# Side-chain replacements in a minibinder against a DUF1810 protein

The site on this DUF1810 domain-containing protein from Thiomicrorhabdus poses a mixed chemical problem. Tryptophan, phenylalanine and proline rings lie beside charged side chains and exposed backbone groups, so a binder has to cover nonpolar surface without leaving polar groups buried and unpaired. All structures and binding outcomes here come from computation, not experiment.

Target sequence: MDDVLKTDSRSDDPYNLQRFIDGQAQVYDGVLSELQAGHKQTHWMWFIFPQLDGLGSRPWTVFYSIKNIEEARAYLEHPLLGKRLIQCTEAVMEHHNKSLLEIFGKPDNRKFCSCMTLFAAISDKPAFRQAIDRFCNGQADENSLALIRKLTPA

Starting binder: HLSKKERKAITKEYMKKLEKFFKKNAKKVNGNKKLGKLVKKLMKEYKGMSEDEIDRELDKIMQEAMKVLDDKEKKEFQDILYPFMEFLDSEN

Predicted structure:
Amino acid sequence: MDDVLKTDSRSDDPYNLQRFIDGQAQVYDGVLSELQAGHKQTHWMWFIFPQLDGLGSRPWTVFYSIKNIEEARAYLEHPLLGKRLIQCTEAVMEHHNKSLLEIFGKPDNRKFCSCMTLFAAISDKPAFRQAIDRFCNGQADENSLALIRKLTPA
Amino acid sequence: HLSKKERKAITKEYMKKLEKFFKKNAKKVNGNKKLGKLVKKLMKEYKGMSEDEIDRELDKIMQEAMKVLDDKEKKEFQDILYPFMEFLDSEN
């Protein structure tokens, strides 16, 4: 009987990706509008373009950090979050005549590049590498690469 | 760069907005014992907390508040919380 056998998994969400869904739920349409306009105006960088743990130390930054490669893959494969990450990245890529500084300001311009570096390392989707090439001077974020190397078995 | 006095004044402004929000939603806040305790502690003690301590308490509060607030209340809360967290995350 399935009552005894159900819930093989203790959690349907072993990485707590729900925290990103919750952060985005009431603000996502505004996020996309700001990116399409080419100017970030409200406060959402942490959970729209997440970066790898180890790059910032403030508790809120740590809360929204991606902890490992497996979480990054789960994020990108998530039917909502992965779609939104691609959608937001493509919205940034629509701006052929703006710098990352004009779109995001400091320090969010660097956080964008950290995010793109992480997801380019785990995915063949061209959008992430293309964003690095166009907006990050072709240079992946070295701090992110160092953390990825530590997390990747030899 | 802002002085410590200026940063405390800005923190106080955000805390007034949060206090008003929590009072408006007191039934839901106090109906969740963990959330009610966290909110009471923060409101009573924040003036003696560092910015990182306030940040950590707000993280806990957000996680509990998301369990009890409806979509409109979540948006109202986030409209206060997100700019405040960006301020706390900023370099001085």

The 92-residue binder meets the target mainly through helices 3 and 4. Each mutant is made from, and compared with, the reference: the best design so far, initially the starting binder.

## 1. D89G

When D89G is introduced into the reference, predicted binding declines sharply. On helix 4, D89 hydrogen-bonds to target W46 and T61, rests against target R58 and forms a salt bridge with target K111. Glycine has no side chain to do this and may also loosen the helix, though the mutant cannot be placed reliably enough to tell.

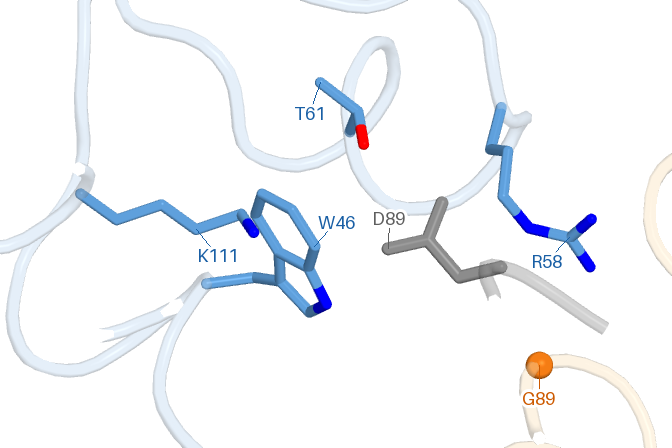
D89G, with the old side chain in gray, the new residue in orange and target W46, R58, T61 and K111 in blue. In every panel, a dashed line is a polar contact in that particular model; the text follows the consensus of the predictions, so the two can differ.

## 2. D55L and K75L

There is reason to expect that D55L with K75L makes binding much weaker. On helix 3, L55 still touches target P59 and W60 but cannot make aspartate's hydrogen bond to the latter's backbone. On helix 4, L75 reaches target Q26 but no longer V27. Binder D89 also loses its salt bridge. Either replacement could be responsible, and neither is kept.

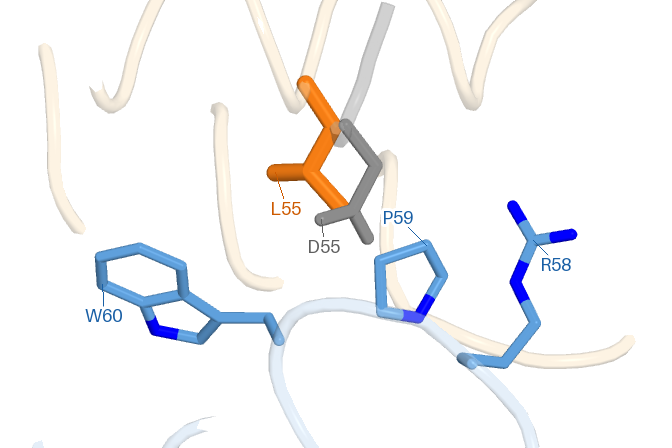
D55L beside target R58, P59 and W60.

## 3. D59F and D71S

D59F with D71S is likely, relative to the reference, detrimental to binding. On helix 3, F59 extends aspartate's contact with target W60 to P59 and F63, while S71 on helix 4 mostly withdraws from target Q26. Binder Q78, D89 and S90 lose hydrogen bonds, which may outweigh the added packing and new salt bridges elsewhere.

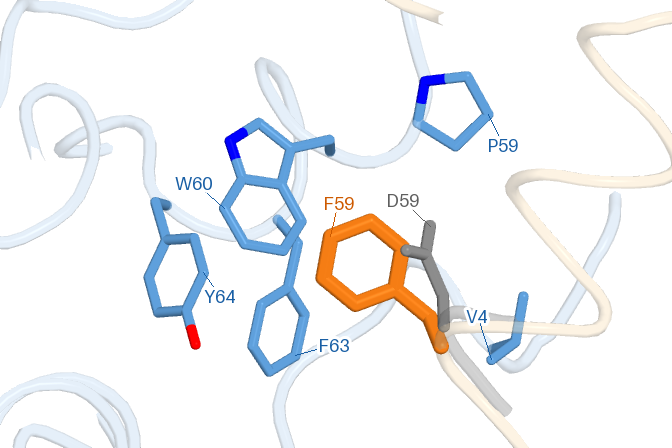
D59F among target V4, P59, W60, F63 and Y64.

## 4. K75T

The way I see it, K75T is a predicted loss for binding. The long lysine lies against target Q26 and V27, whereas threonine only grazes Q26. Binder Q78 also loses its hydrogen bond to the backbone of target D22. A short, branched side chain seems unable to span this gap.

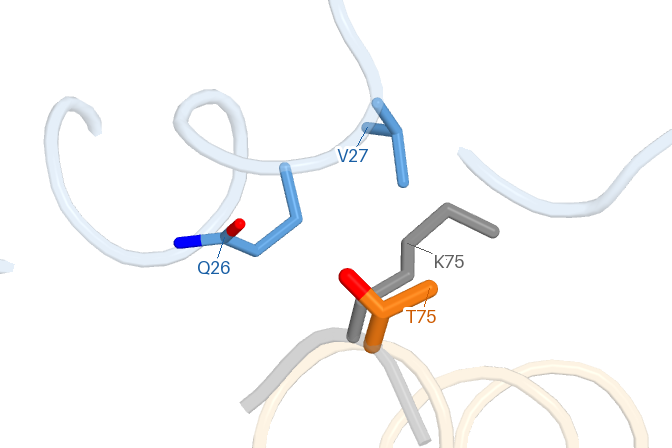
K75T opposite target Q26 and V27.

## 5. D52E and Y82K

When D52E and Y82K enter the reference together, modelled binding falls steeply. D52 on helix 3 normally pairs with target R58. Y82 on helix 4 nestles against target V27, F47 and W60 and hydrogen-bonds to the backbone of target G23. The mutant has no dependable bound arrangement. I suspect the charge placed among nonpolar groups, but the pair does not isolate it.

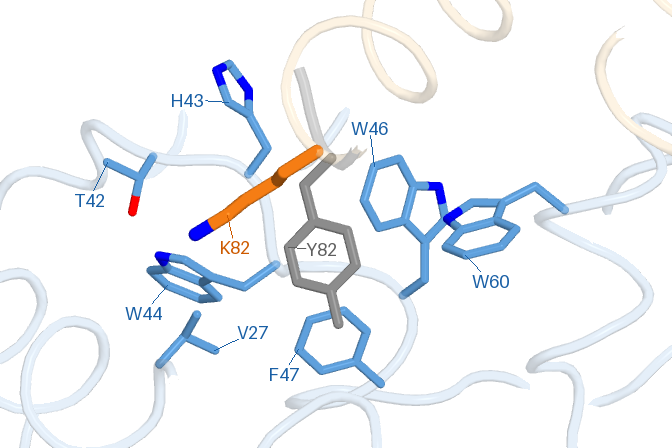
Y82K, laid onto the earlier design's pose, near target V27, H43, W46, F47 and W60.

## 6. K75Y

There is reason to expect that K75Y weakens binding greatly. A rigid ring may not fit where flexible lysine lies along target Q26 and V27. With no trustworthy model of the mutant complex, that explanation stays tentative, and the starting binder remains the reference.

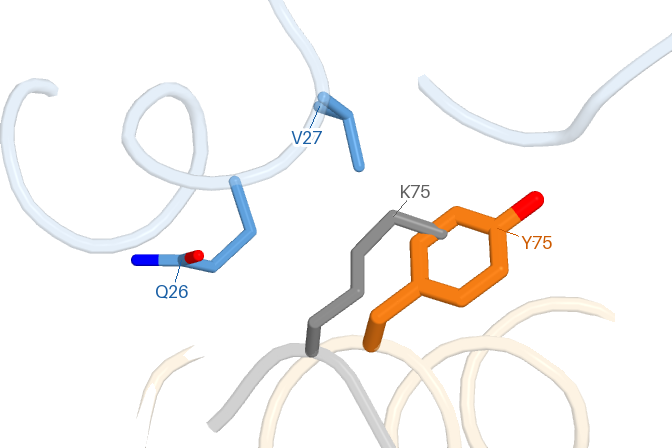
K75Y with target Q26 and V27.

## 7. D55E

D55E is predicted to be beneficial for binding relative to the reference. Glutamate retains the contact with target P59 and the hydrogen bond to the backbone of target W60, although it stops packing against that tryptophan. Its extra methylene may ease the bond's geometry, but the contacts alone do not explain the gain. This mutant becomes the reference.

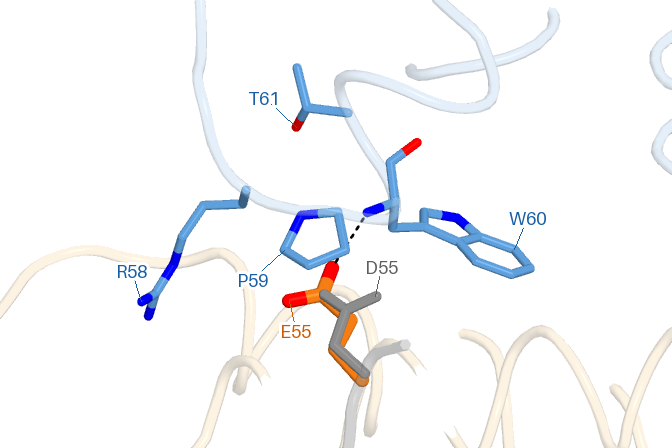
D55E next to target R58, P59, W60 and T61.

## 8. E55Q and Q78K

As I read the prediction, E55Q with Q78K is a gain for binding. Q55 preserves glutamate's contacts, so these need no negative charge. On helix 4, Q78 only brushes the target in the reference, whereas K78 hydrogen-bonds to target Q26 and to the backbone of target D22 and A25. Lysine's ammonium group suits a cluster of carbonyl oxygens, a plausible but unisolated source of the gain. Both replacements carry forward.

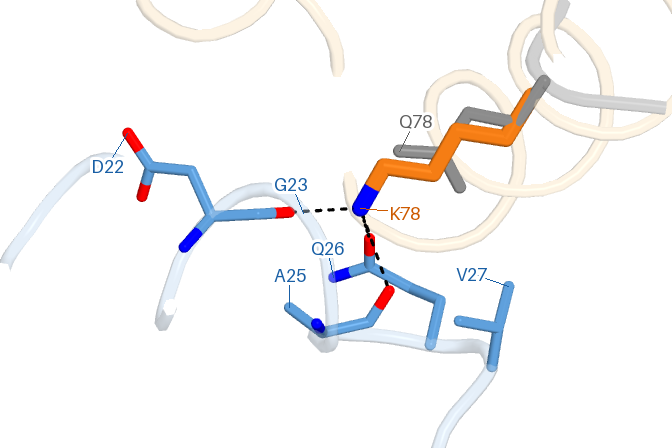
Q78K facing target D22, G23, A25, Q26 and V27.

## 9. D59I and P83S

When D59I and P83S are introduced, computed binding improves. D59 touches target W60 and F63, and I59 adds target V4 and P59, matching a nonpolar patch with a nonpolar side chain. Binder M62 now reaches target F63 too. S83 largely gives up proline's contact with target H43, and binder E86 loses its hydrogen bond there, but removing proline may relax helix 4. The credit cannot be divided, and both replacements join the reference.

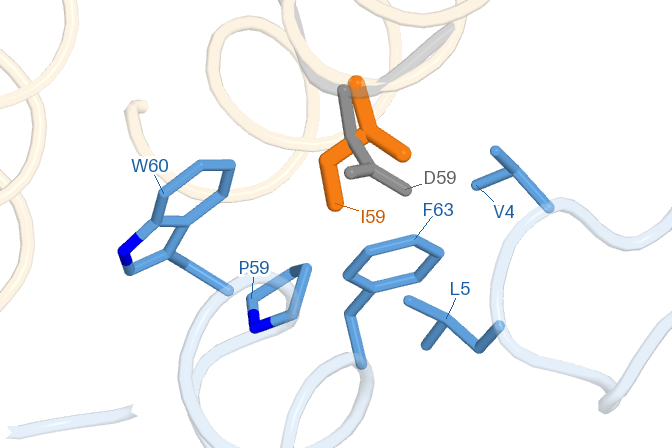
D59I among target V4, L5, P59, W60 and F63.

## 10. M62S and D89N

There is reason to expect that M62S with D89N makes binding neither stronger nor weaker. On helix 3, S62 drops methionine's contacts with target W60 and F63, though binder Q63 now meets the latter. N89 stays against target R58 and bonded to target T61, but loses the links to target W46 and K111. The contacts leave unclear why this costs so little. The reference stands.

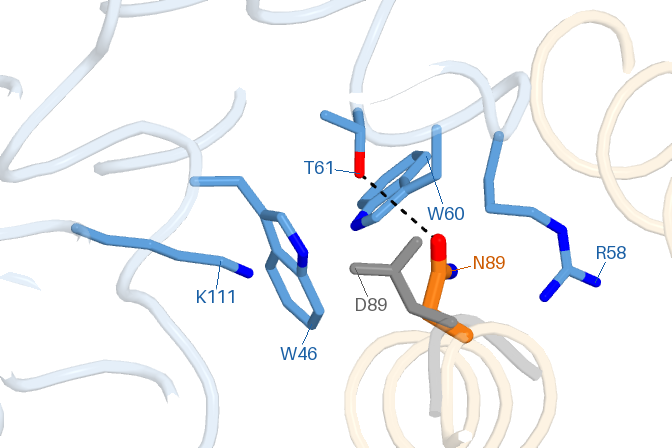
D89N near target W46, R58, W60, T61 and K111.

## 11. M85I and D89N

M85I with D89N is likely neutral for predicted binding. On helix 4, isoleucine covers target W46 and W60 as methionine does. N89 lacks aspartate's hydrogen bonds and salt bridge, merely leaning on target R58. New packing of binder L81 and Y82 against the target tryptophans may compensate. Neither replacement is kept.

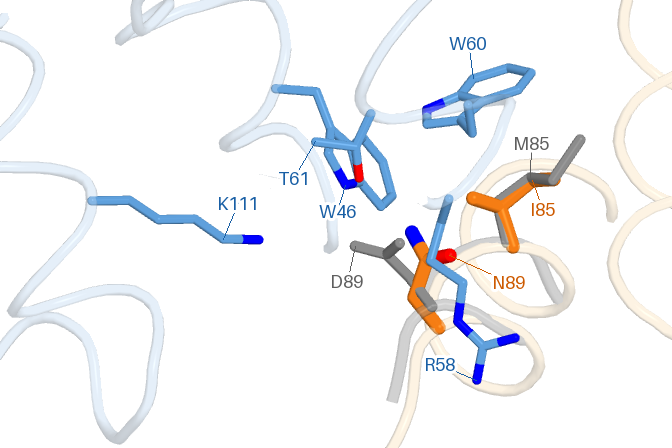
D89N and M85I with target W46, R58, W60, T61 and K111.

## 12. E86D

The way I see it, E86D is a non-event for modelled binding. Both acids sit against target H43 and W46 from helix 4. The shorter aspartate adds a hydrogen bond to that histidine and avoids the like charge of target D108. These apparent advantages yield no clear benefit, so E86 stays.

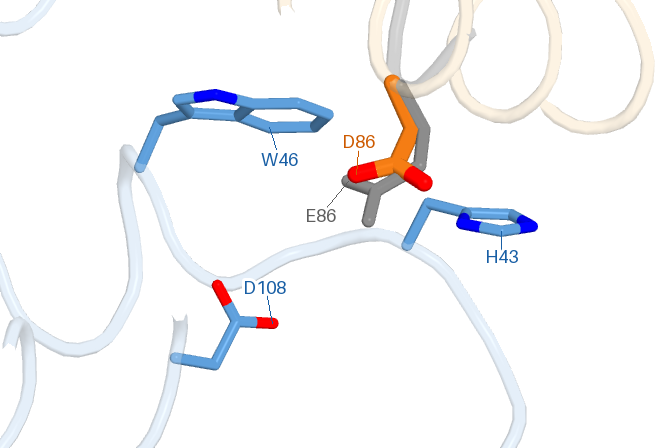
E86D beside target H43, W46 and D108.

## 13. Y82T and D89Q

When Y82T and D89Q are introduced, predicted binding holds steady. T82 loses target V27 and W60, keeps H43 and F47 and adds W46, while its hydrogen bond shifts from the backbone of target G23 to that of H43. Q89 preserves aspartate's hydrogen bonds without the salt bridge. Binder L81 and Q89 now touch target W60, perhaps standing in for the missing ring. The reference is unchanged.

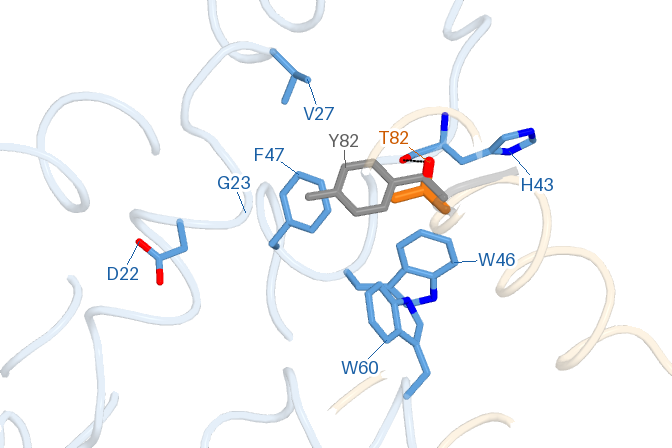
Y82T among target G23, V27, H43, W46, F47 and W60.

## 14. D71I and D89N

D71I with D89N is expected to leave binding about where it is. I71 cannot make aspartate's hydrogen bond to target Q26 and scarcely reaches it, while N89 holds only the bond to target T61. Neither negative charge appears essential in this reference, which stays in place.

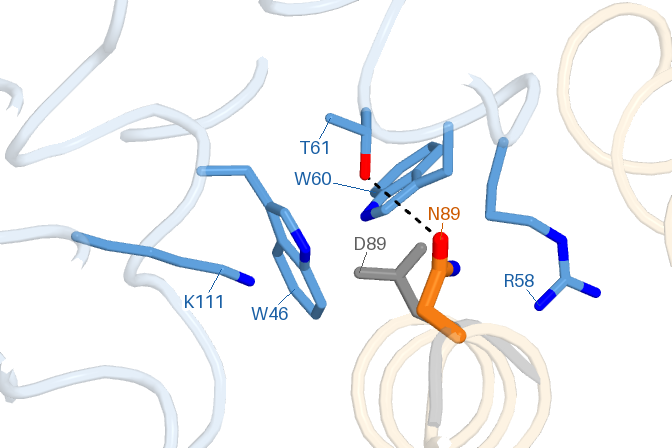
D89N alongside target W46, R58, W60, T61 and K111.

## 15. Q55V and Y82Q

Relative to the reference, Q55V with Y82Q is predicted to be detrimental to binding. V55 touches target P59 and W60 but forfeits the backbone hydrogen bond. Q82 trades tyrosine's contacts for those seen with T82, and binder D89 loses its bond to target T61. Since similar contacts at position 82 are tolerated in mutant 13, suspicion leans toward valine, without proof.

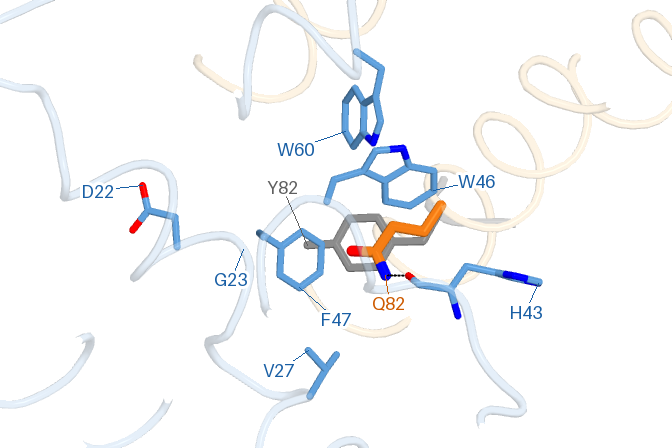
Y82Q near target G23, V27, H43, W46, F47 and W60.

## 16. Q55K and K75N

To my eye, Q55K with K75N is a large predicted loss for binding. K55 gives up the hydrogen bond to the backbone of target W60 and brings positive charge near target R58, whose salt bridge with binder D52 disappears. The shorter N75 touches target Q26 but misses V27. Repulsion and lost reach may both contribute.

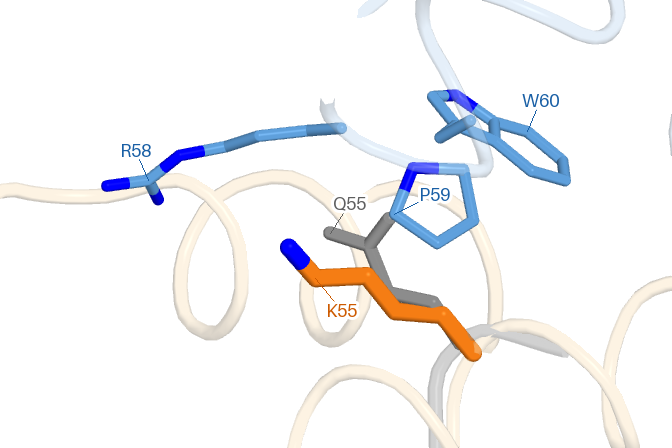
Q55K beside target R58, P59 and W60.

## 17. Y82F and E86D

When Y82F and E86D are introduced, computed binding stays about level. F82 keeps its ring against target H43, F47 and W60 but loses target V27 and, lacking a hydroxyl, the bond to target G23. Binder K78 picks up that backbone partner, possibly compensating, and D86 again hydrogen-bonds to target H43. Neither replacement carries forward.

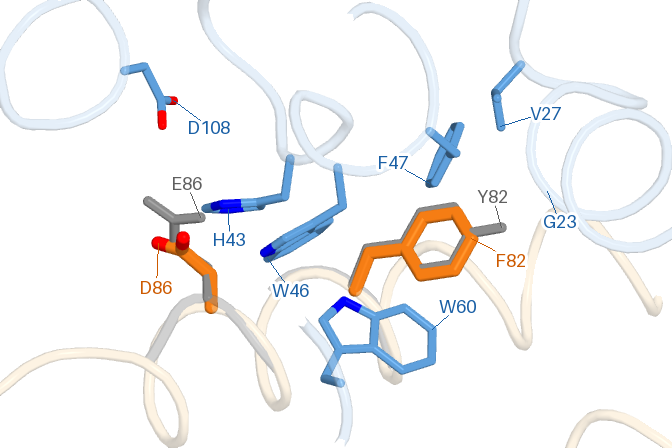
Y82F and E86D with target G23, V27, H43, W46, F47, W60 and D108.

## What this target wants

The best design is mutant 9, which carries D55Q, D59I, Q78K and P83S relative to the start and is predicted to bind far better.

Final binder: HLSKKERKAITKEYMKKLEKFFKKNAKKVNGNKKLGKLVKKLMKEYKGMSEDEIQRELIKIMQEAMKVLDDKEKKEFKDILYSFMEFLDSEN

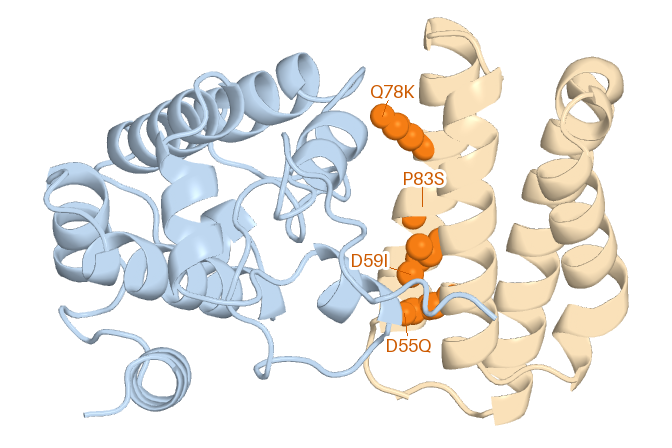
The final complex, with the target in pale blue, the binder in pale orange and side chains that differ from the start as orange spheres.

On binder helix 3, the predictions favor a long polar side chain at position 55, glutamine or glutamate, that hydrogen-bonds to the backbone of target W60. Nearby, the favored design covers target V4, P59, W60 and F63 with isoleucine at 59 and pairs D52 with target R58.

On helix 4, they favor lysine at 75 to lie along target Q26 and V27, and lysine at 78 to reach the neighboring backbone carbonyls. Tyrosine at 82 suits the target's aromatic cluster, although phenylalanine and threonine are tolerated in the pairs tried. Position 89 appears to need a polar side chain more than a charge: aspartate is retained, and asparagine and glutamine are tolerated in paired replacements. Either acid serves at 86. Support for Q55, I59, K78 and S83 also comes from pairs.

The predictions argue directly against glycine at 89 and threonine or tyrosine at 75. With less certainty, because other replacements accompany them, they disfavor leucine, valine or lysine at 55, phenylalanine at 59, leucine or asparagine at 75, and lysine or glutamine at 82. Overall, they favor covering the nonpolar patch while keeping the hydrogen bonds to the target's backbone around it.